A binder at this site must cover exposed hydrophobic side chains while accommodating the charged residues and loop backbone around them. The target is adipocyte fatty acid-binding protein from Pygoscelis papua, and the binder is a nanobody. All structures and outcomes here come from computational prediction, and none has been confirmed by experiment.

Target sequence: MCDQFVGTWKFLSSENFEDYMKELGVGFATRKMAGVAKPNVTISINGDVITIKTESTFKNTEVSFRLGEEFDETTADDRKTKNVITLDNGILNQVQKWDGKETVIKRKVMDGNLVVECTMNTVTSKRVYERA

Starting nanobody: EVQLVESGGGLVKPGGSLRLSCAASGFTGDRDVMAWFRQAPGKEREFVSAITTNGNTLYADSVKGRFTISRDNAKNSLYLQMNSLRAEDTAVYYCARSGYHSEQPGLFDFIYWGQGTLVTVSS

Predicted complex (target, then binder):
């Protein structure tokens, strides 16, 4: 049931993203610059491989994975992480781990929008994207 | 030794223009991000604009359409053309450059900063 995620998603809004980045350990100036960025997200499926591509003015990232299979990602903020993404009740649930810590990234489609909720400890951010 | 030196600040009337410069030395950039930040009296330092080595730009909404960031990679220089200046643009303007990082050079760690140049927009 991943077909609902496929497409290009245009940044619409962000809540609490600076506090989430602060909880991750991202520096002050970088948080201020990142808070202005309005990235696009493109999700595609080829067979059982899902690709999530994030594009912004100064940073592009891309991960490709199979559900339930661990994969490595070096994040934009230079964490070397181990990740598992599962599909639970229509929600893509990513658990990202490094150095004994974890953050959870949940992606869901609600009312025609892609909603991305990121949680570190007790801090949750919500970013919303509309179909391009 | 890496140094960033800003210049071009001064007193200007509302609606006027200024061009800020930042000379970078002691550093040959591969991939980096250079940026302008500003800090008004009693306020937190805020992002103004950034530019990549390849010329891609990002602007804060408050300056978009009025400010133009540019860089000269051969001279290791950063510029900010500020037009249609307003009183709320009054601040110390800082040049910043991302640090070289072996795994993700040119990303989000602004570790080099200039001392700042004062821009005052006043009648």
């Amino acid at each position: 049931m991943c077909d609902q995620f496929v497409g290009t998603w245009k940044f619409l809004s962000s809540e609490n993203f600076e506090d989430y980045m602060k909880e991750l350990g991202v520096g002050f100036a970088t948080r201020k610059m990142a808070g202005v960025a309005k990235p696009n997200v493109t999700i595609s499926i080829n067979g059982d491989v899902i690709t999530i591509k994030t594009e912004s003015t100064f940073k592009n990232t891309e991960v490709s994975f199979r559900l339930g299979e661990e994969f490595d990602e070096t994040t934009a903020d230079d964490r070397k992480t181990k990740n598992v993404i599962t599909l639970d009740n229509g929600i893509l649930n990513q658990v990202q781990k490094w150095d004994g810590k974890e953050t959870v990234i949940k992606r869901k489609v609600m009312d025609g929008n892609l909603v991305v909720e990121c949680t570190m400890n007790t801090v949750t951010s919500k970013r919303v994207y509309e179909r391009a | 030794e890496v140094q960033l030196v800003e210049s071009g600040g001064g007193l200007v009337k509302p609606g006027g223009s200024l061009r800020l410069s930042c000379a970078a030395s002691g550093f040959t950039g591969d991939r980096d991000v250079m940026a302008w930040f500003r800090q008004a009296p009693g306020k937190e330092r805020e992002f103004v604009s950034a530019i990549t080595t390849n010329g891609n730009t990002l602007y804060a909404d408050s300056v978009k359409g009025r400010f133009t960031i540019s860089r000269d990679n051969a001279k290791n220089s950063l510029y900010l053309q500020m037009n249609s200046l307003r009183a709320e643009d009054t601040a110390v303007y800082y040049c910043a450059r991302s640090g070289y990082h072996s795994e993700q050079p040119g990303l989000f760690d602004f570790i080099y900063w200039g001392q700042g140049t004062l821009v005052t927009v006043s009648s």

Numbering is sequential along each chain, with no antibody scheme. At the start, binder F37, F47, F108, F110 and W113 cover a helical patch formed by target A29, K32, M33 and V36, while CDR2 meets the loop bearing target F58. Binder E44 and D61 form salt bridges with target K32 and K38, respectively. Every substitution is made in the binder, on the running best.

## Variant 1: R31K

R31 in CDR1 has no steady contact with the target. Predicted affinity increases following R31K, and this variant becomes the running best. The lysine makes no steady contact either, and binder R45 leaves target F28, so the contacts do not explain the gain.

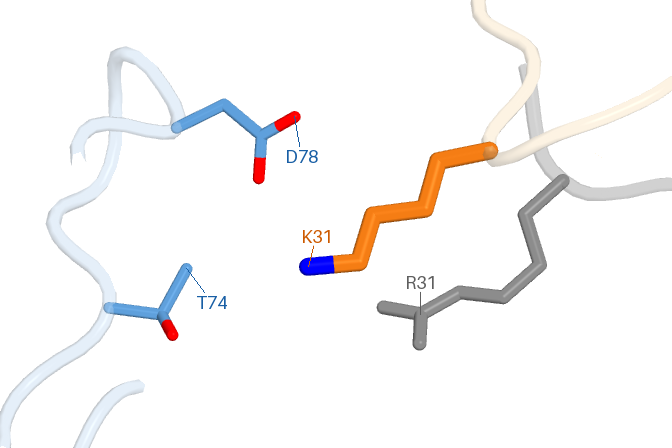
R31K near target T74 and D78, with the old side chain in gray, the new one in orange and target residues in blue. Dashes in these pictures mark polar contacts in a single prediction; the text follows the consensus of the predictions, so the two can differ.

## Variant 2: G106N and L107H

In CDR3, G106 grazes target D77, D78 and R79, and L107 grazes target G25 and D77. Computed scoring places G106N with L107H below the running best. H107 packs against target D78 and hydrogen bonds with it and the D77 backbone, while N106 makes only glancing contacts. Binder F108 loses target T30, so the new bonds may come at the expense of nearby packing, though neither substitution can be singled out.

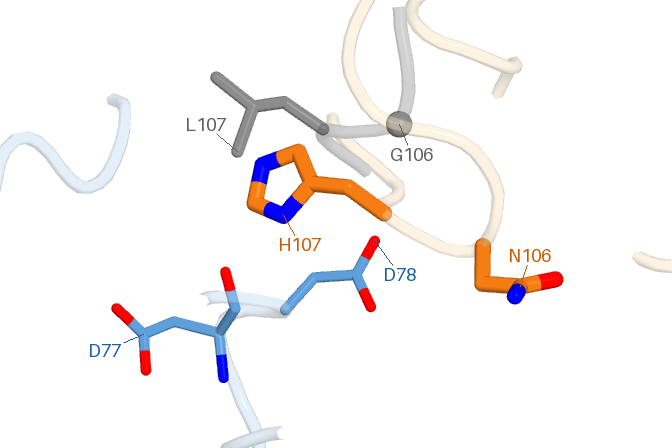
G106N and L107H with target D77 and D78.

## Variant 3: G106S

G106S adds a small polar side chain where the glycine skims target residues 77 to 79. Predicted binding is about the same, and the glycine stays. The serine rests against target A34, while binder V33 and F108 lose target F58 and T30, respectively, suggesting an even trade.

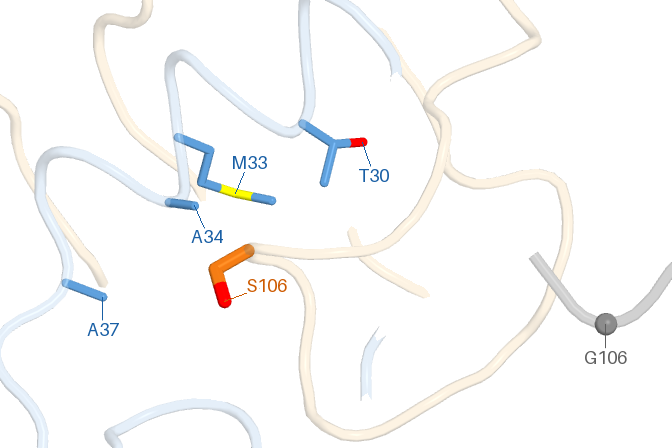
G106S with target T30, M33, A34 and A37.

## Variant 4: V33I

V33 in CDR1 lies against target F58. Modelled affinity is maintained following V33I, which is not carried forward. Isoleucine meets the same ring, so one extra carbon appears to fit without adding much.

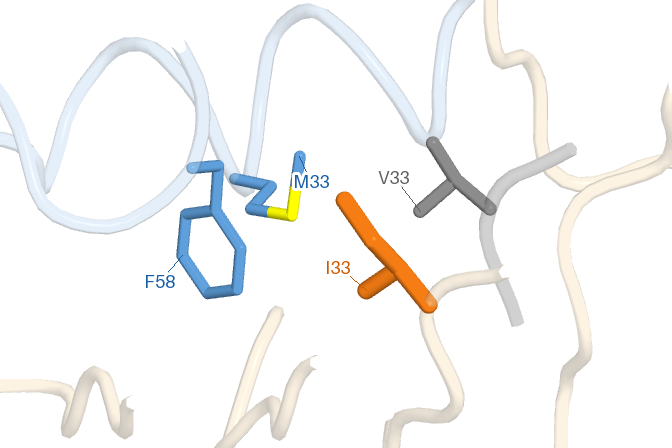
V33I with target M33 and F58.

## Variant 5: D109H

D109 in CDR3 touches target G27 and hydrogen bonds to both the backbone and side chain of target T30. The prediction places D109H below the running best. Histidine only brushes T30, and both bonds disappear. A compact carboxylate is a good acceptor near the start of a helix, a role the bulkier ring probably cannot fill.

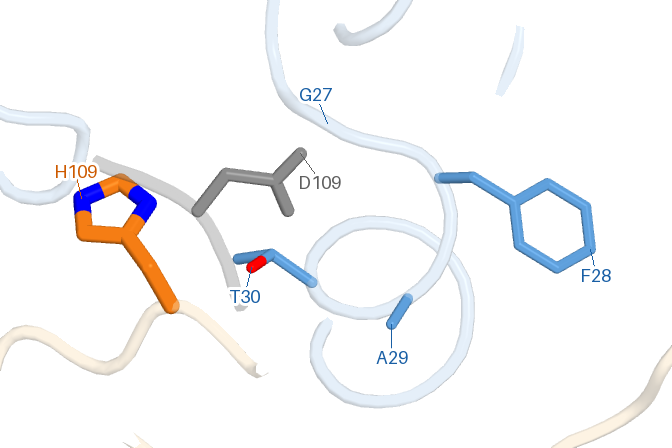
D109H with target G27, F28, A29 and T30.

## Variant 6: T52N and Y100K

T52 in CDR2 contacts target F58, while Y100 in CDR3 packs against and hydrogen bonds to target D78. Binding after T52N and Y100K is predicted to be stronger, and both are carried forward. N52 keeps the F58 contact and adds a hydrogen bond to its backbone, and K100 forms a salt bridge with D78. The longer reach of the amide, the complementary charge, or both could account for the gain.

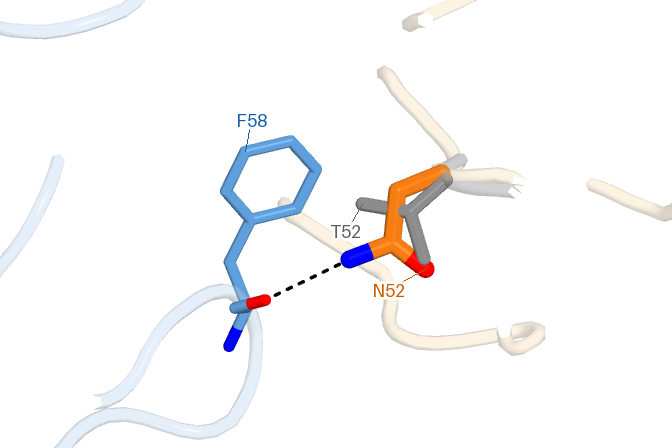
T52N with target F58.

## Variant 7: L107F

L107 now sits against target R79. Expected affinity is maintained following L107F, so leucine stays. The phenylalanine lies against target K59 and A76, and its backbone bonds to target D78. Binder L58 and D109 give up some contacts, which may offset these additions.

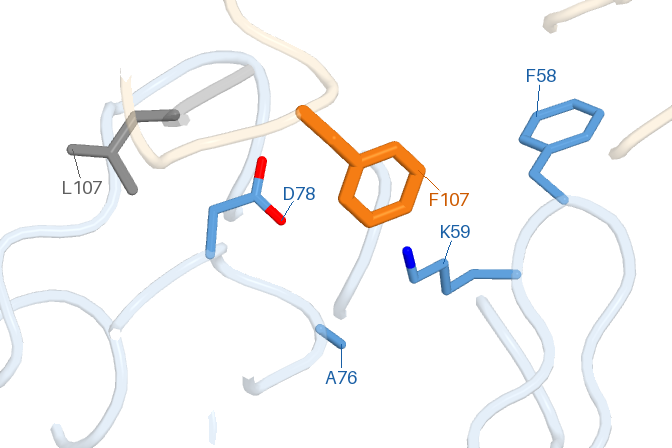
L107F with target F58, K59, A76 and D78.

## Variant 8: N54G and L107F

This variant pairs N54G, at a CDR2 position without steady target contact, with L107F, where leucine meets target R79. Computed scoring puts the pair level with the running best, and neither is kept. G54 also lacks a steady partner, and F107 only skims target F58, K59 and A76. Since L107F alone is also neutral, the N54 side chain seems dispensable.

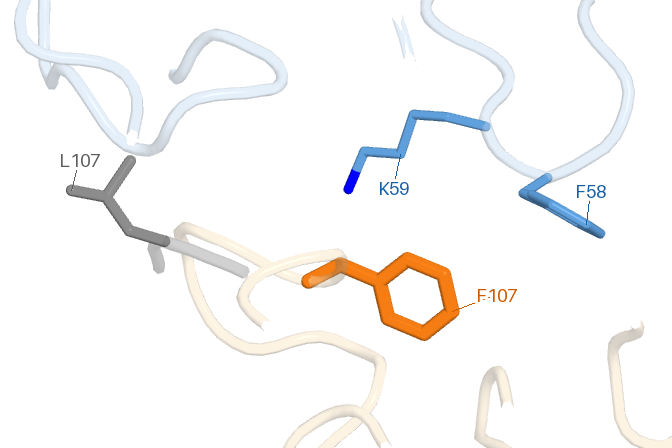
L107F with target F58 and K59.

## Variant 9: F108T and F110S

In CDR3, F108 contacts target T30, and F110 covers target A29, T30 and M33. Predicted binding after F108T and F110S is weaker. T108 just reaches target G25 and G27, S110 has no steady contact, and binder E44 loses its salt bridge to target K32. Small polar side chains probably leave the helical patch poorly covered, although this pair alone cannot show which ring matters.

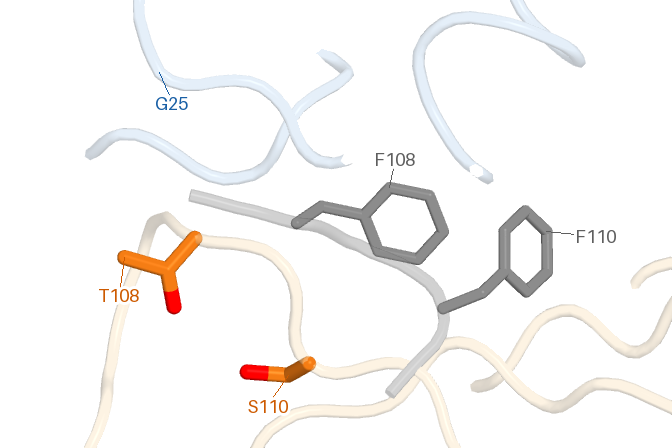
F108T and F110S with target G25.

## Variant 10: P105S

P105 in CDR3 lightly touches target D99. Predicted affinity decreases following P105S. Serine settles against target D78, while binder L58 loses target M33 and binder D109 loses target G27 and its bond to the T30 backbone. The loop may rearrange, but these contacts do not establish a cause.

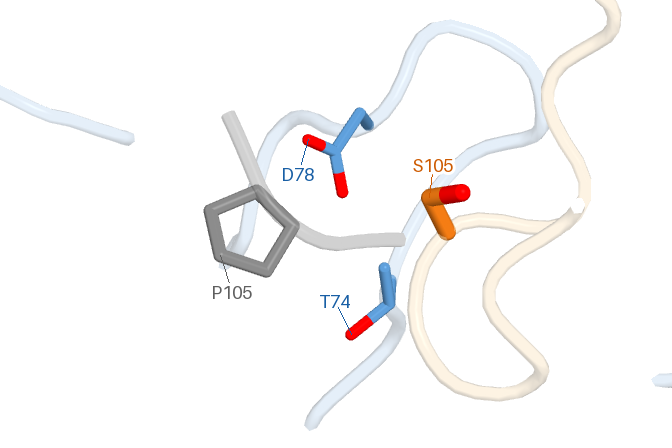
P105S with target T74 and D78.

## Variant 11: G106N

G106 now shares a backbone-to-backbone hydrogen bond with target R79. The prediction ranks G106N alongside the running best, which is unchanged. Asparagine exchanges that bond for faint contacts with target residues 77 to 80 and D99, suggesting that the bond is not essential.

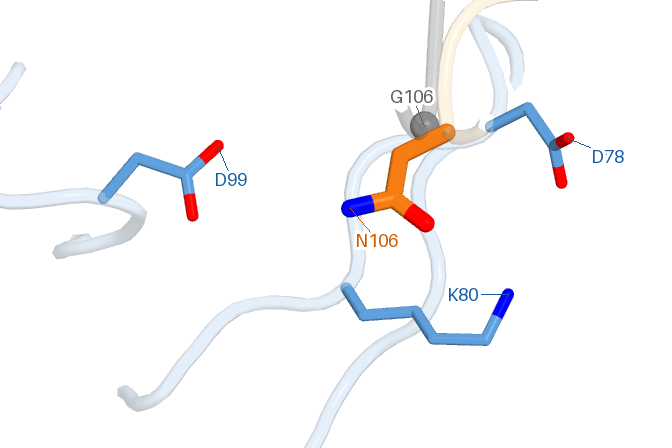
G106N with target D78, K80 and D99.

## Variant 12: F108D

F108D puts a charge in place of the ring that rests on target T30. Modelled binding is about the same, and phenylalanine is retained. Aspartate scarcely reaches T30, so this ring appears to contribute little. That points to F110S, alone or in combination, as the likelier source of the loss in variant 9.

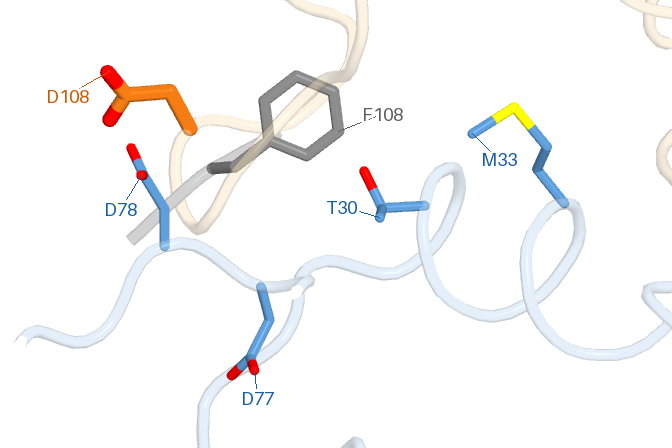
F108D with target T30, M33, D77 and D78.

## Variant 13: P105H

P105H replaces the proline that grazes target D99. Computed affinity is maintained, and proline stays. Histidine has no steady contact, but binder H101 gains a hydrogen bond to target D78. Binder L58 and D109 lose the same contacts as with P105S, so neither those losses nor removal of proline is enough to explain the serine result.

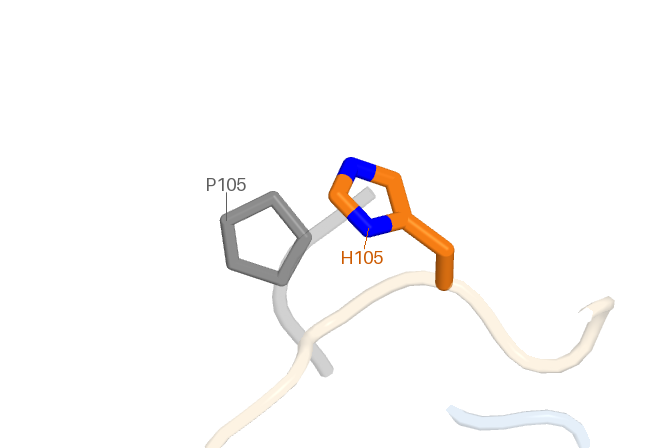
P105H, with no target residue near enough to draw.

## Variant 14: G106S

G106S returns in a binder that now carries N52 and K100, where the glycine bonds to the backbone of target R79. Computed scoring places it slightly above the running best, and it is carried forward. Serine keeps that bond, while binder D109 loses target G27 and its bond to the T30 backbone. No new contact explains the small gain, though serine may steady this particular loop conformation.

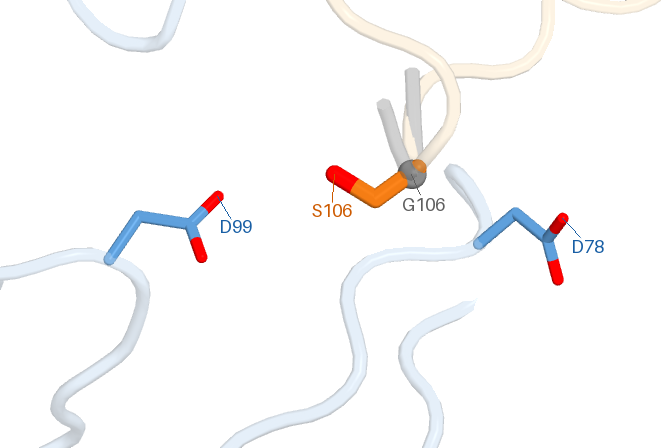
G106S with target D78 and D99.

## Variant 15: N56W and F110Y

N56 in CDR2 lies against target F58, and F110 covers target A29, T30 and M33. Predicted binding after N56W and F110Y is far weaker. The binder adopts a different pose, with W56 brushing target V36 and K38 and Y110 lacking steady contact. The bulky indole, a hydroxyl in a largely nonpolar patch, or both may be incompatible with the previous fit.

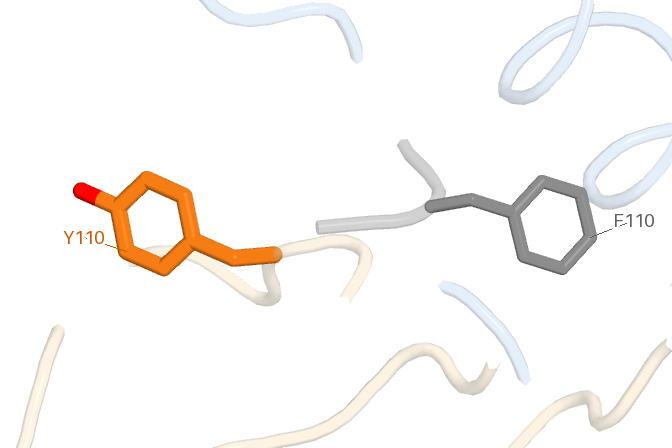
F110Y, with no target residue near enough to draw.

## Variant 16: N56H

N56H changes only the asparagine beside target F58. Affinity is predicted to decrease. Histidine makes marginal contact with target T57 and F58, and two hydrogen bonds vanish: binder N52 to the target F58 backbone, and the binder T57 backbone to target T57. Asparagine probably helps seat CDR2 where its neighbours can make these bonds.

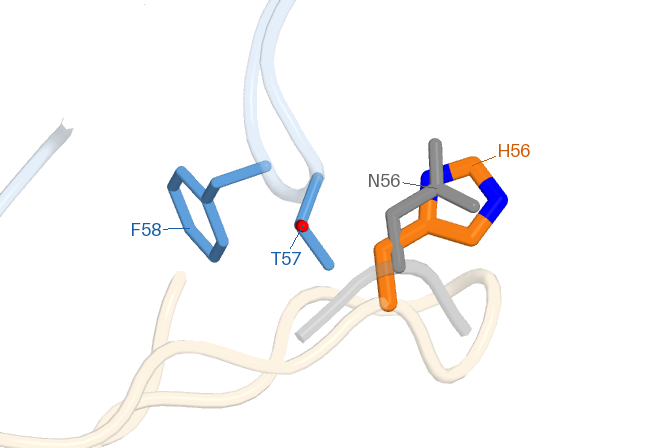
N56H with target T57 and F58.

## Variant 17: V33W

V33W greatly enlarges the CDR1 residue touching target F58. The prediction places it far below the running best. Tryptophan reaches target M33 and T57, and the pose shifts: binder E44 loses target F28 and K32, and binder F47 loses target M33. A space that accepts valine or isoleucine is apparently too small for an indole.

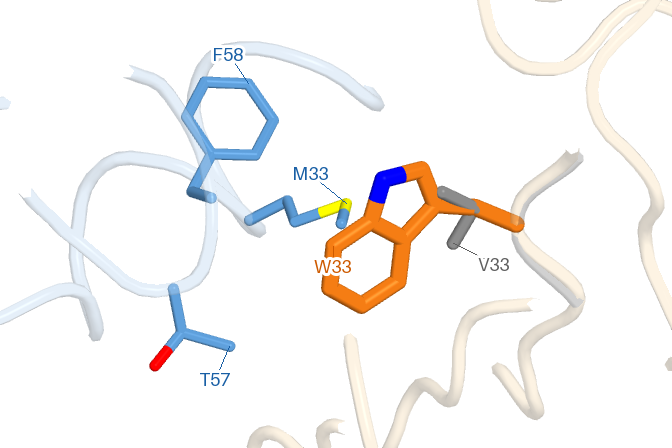
V33W with target M33, T57 and F58.

## Variant 18: N56S

N56S shortens the CDR2 side chain that leans on target F58. Modelled binding is weaker. Serine only grazes target T57 and F58, and the same two neighbouring hydrogen bonds are lost as with histidine. With both larger and smaller replacements faring worse, the size and shape of asparagine seem to matter.

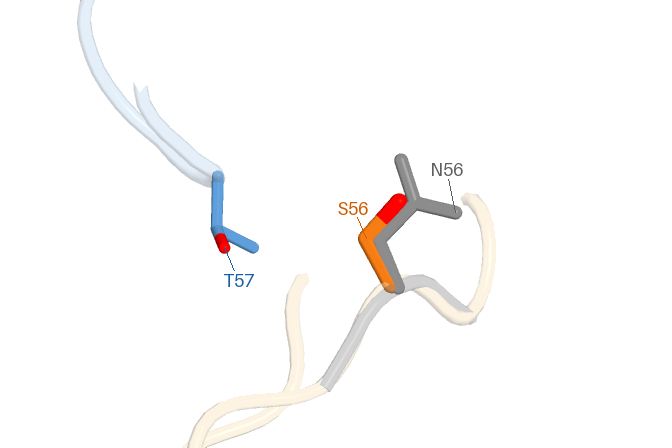
N56S with target T57.

## Variant 19: H101S

H101 in CDR3 has no steady target partner. Predicted affinity is maintained following H101S, and histidine stays. Serine has no partner either. Elsewhere, binder K100 regains its salt bridge with target D78 and binder N56 bonds to the target F58 backbone, perhaps balancing the departure of binder F108 from target T30 and M33.

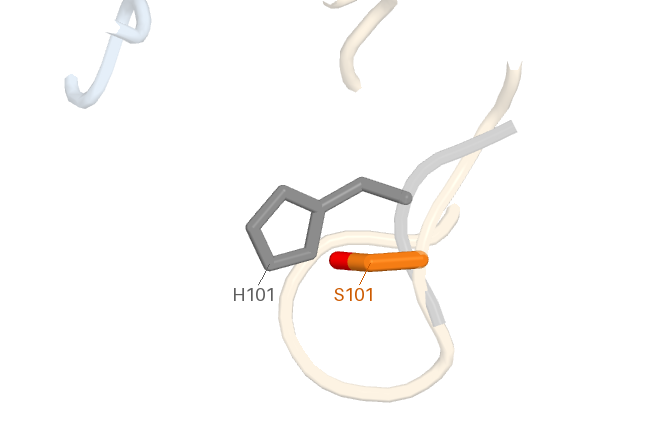
H101S, with no target residue near enough to draw.

## The resulting design

The overall best is variant 14, which carries R31K, T52N, Y100K and G106S. Its predicted binding is far better than that of the start, and its interface is modelled with confidence.

Final sequence: EVQLVESGGGLVKPGGSLRLSCAASGFTGDKDVMAWFRQAPGKEREFVSAINTNGNTLYADSVKGRFTISRDNAKNSLYLQMNSLRAEDTAVYYCARSGKHSEQPSLFDFIYWGQGTLVTVSS

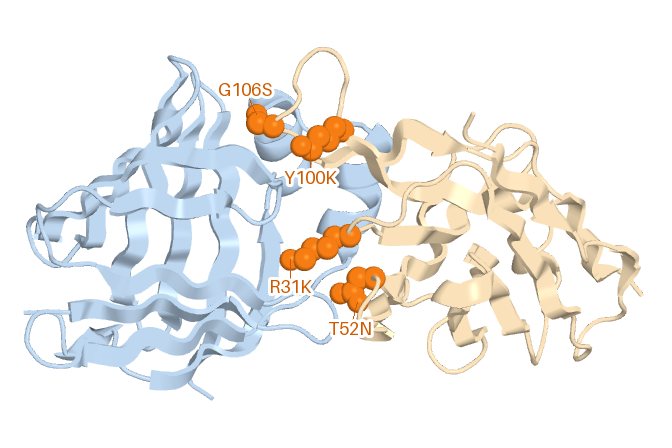
The final complex, with the target in pale blue, the binder in pale orange and side chains that differ from the start as orange spheres.

## What this target wants

The predictions favor aromatic cover of the helical patch at target A29, T30, M33 and V36, supplied by binder F37, F47, F110 and W113. Of the two CDR3 phenylalanines, F110 appears the more important, although it is never changed alone. Acidic binder residues border this patch: E44 and D61 pair with target K32 and K38, and D109 hydrogen bonds to target T30.

Around target F58, the predictions favor modest side chains: valine or isoleucine at binder position 33, asparagine at 56, and A50, N52 and L58 alongside. N52 is favored together with K100, whose salt bridge comes and goes between models. Lysine at binder position 31 helps for no evident reason, and serine at 106 helps slightly, only in the later background. Binder positions 54, 101, 107 and 108 each tolerate a substantial change.

The substitutions to avoid are tryptophan at binder position 33, histidine at 109, serine at 105, the tested replacements of N56, the pairs that remove F110, and G106N with L107H. The largest predicted losses come when added bulk near target F58 is accompanied by a change in the binder's pose.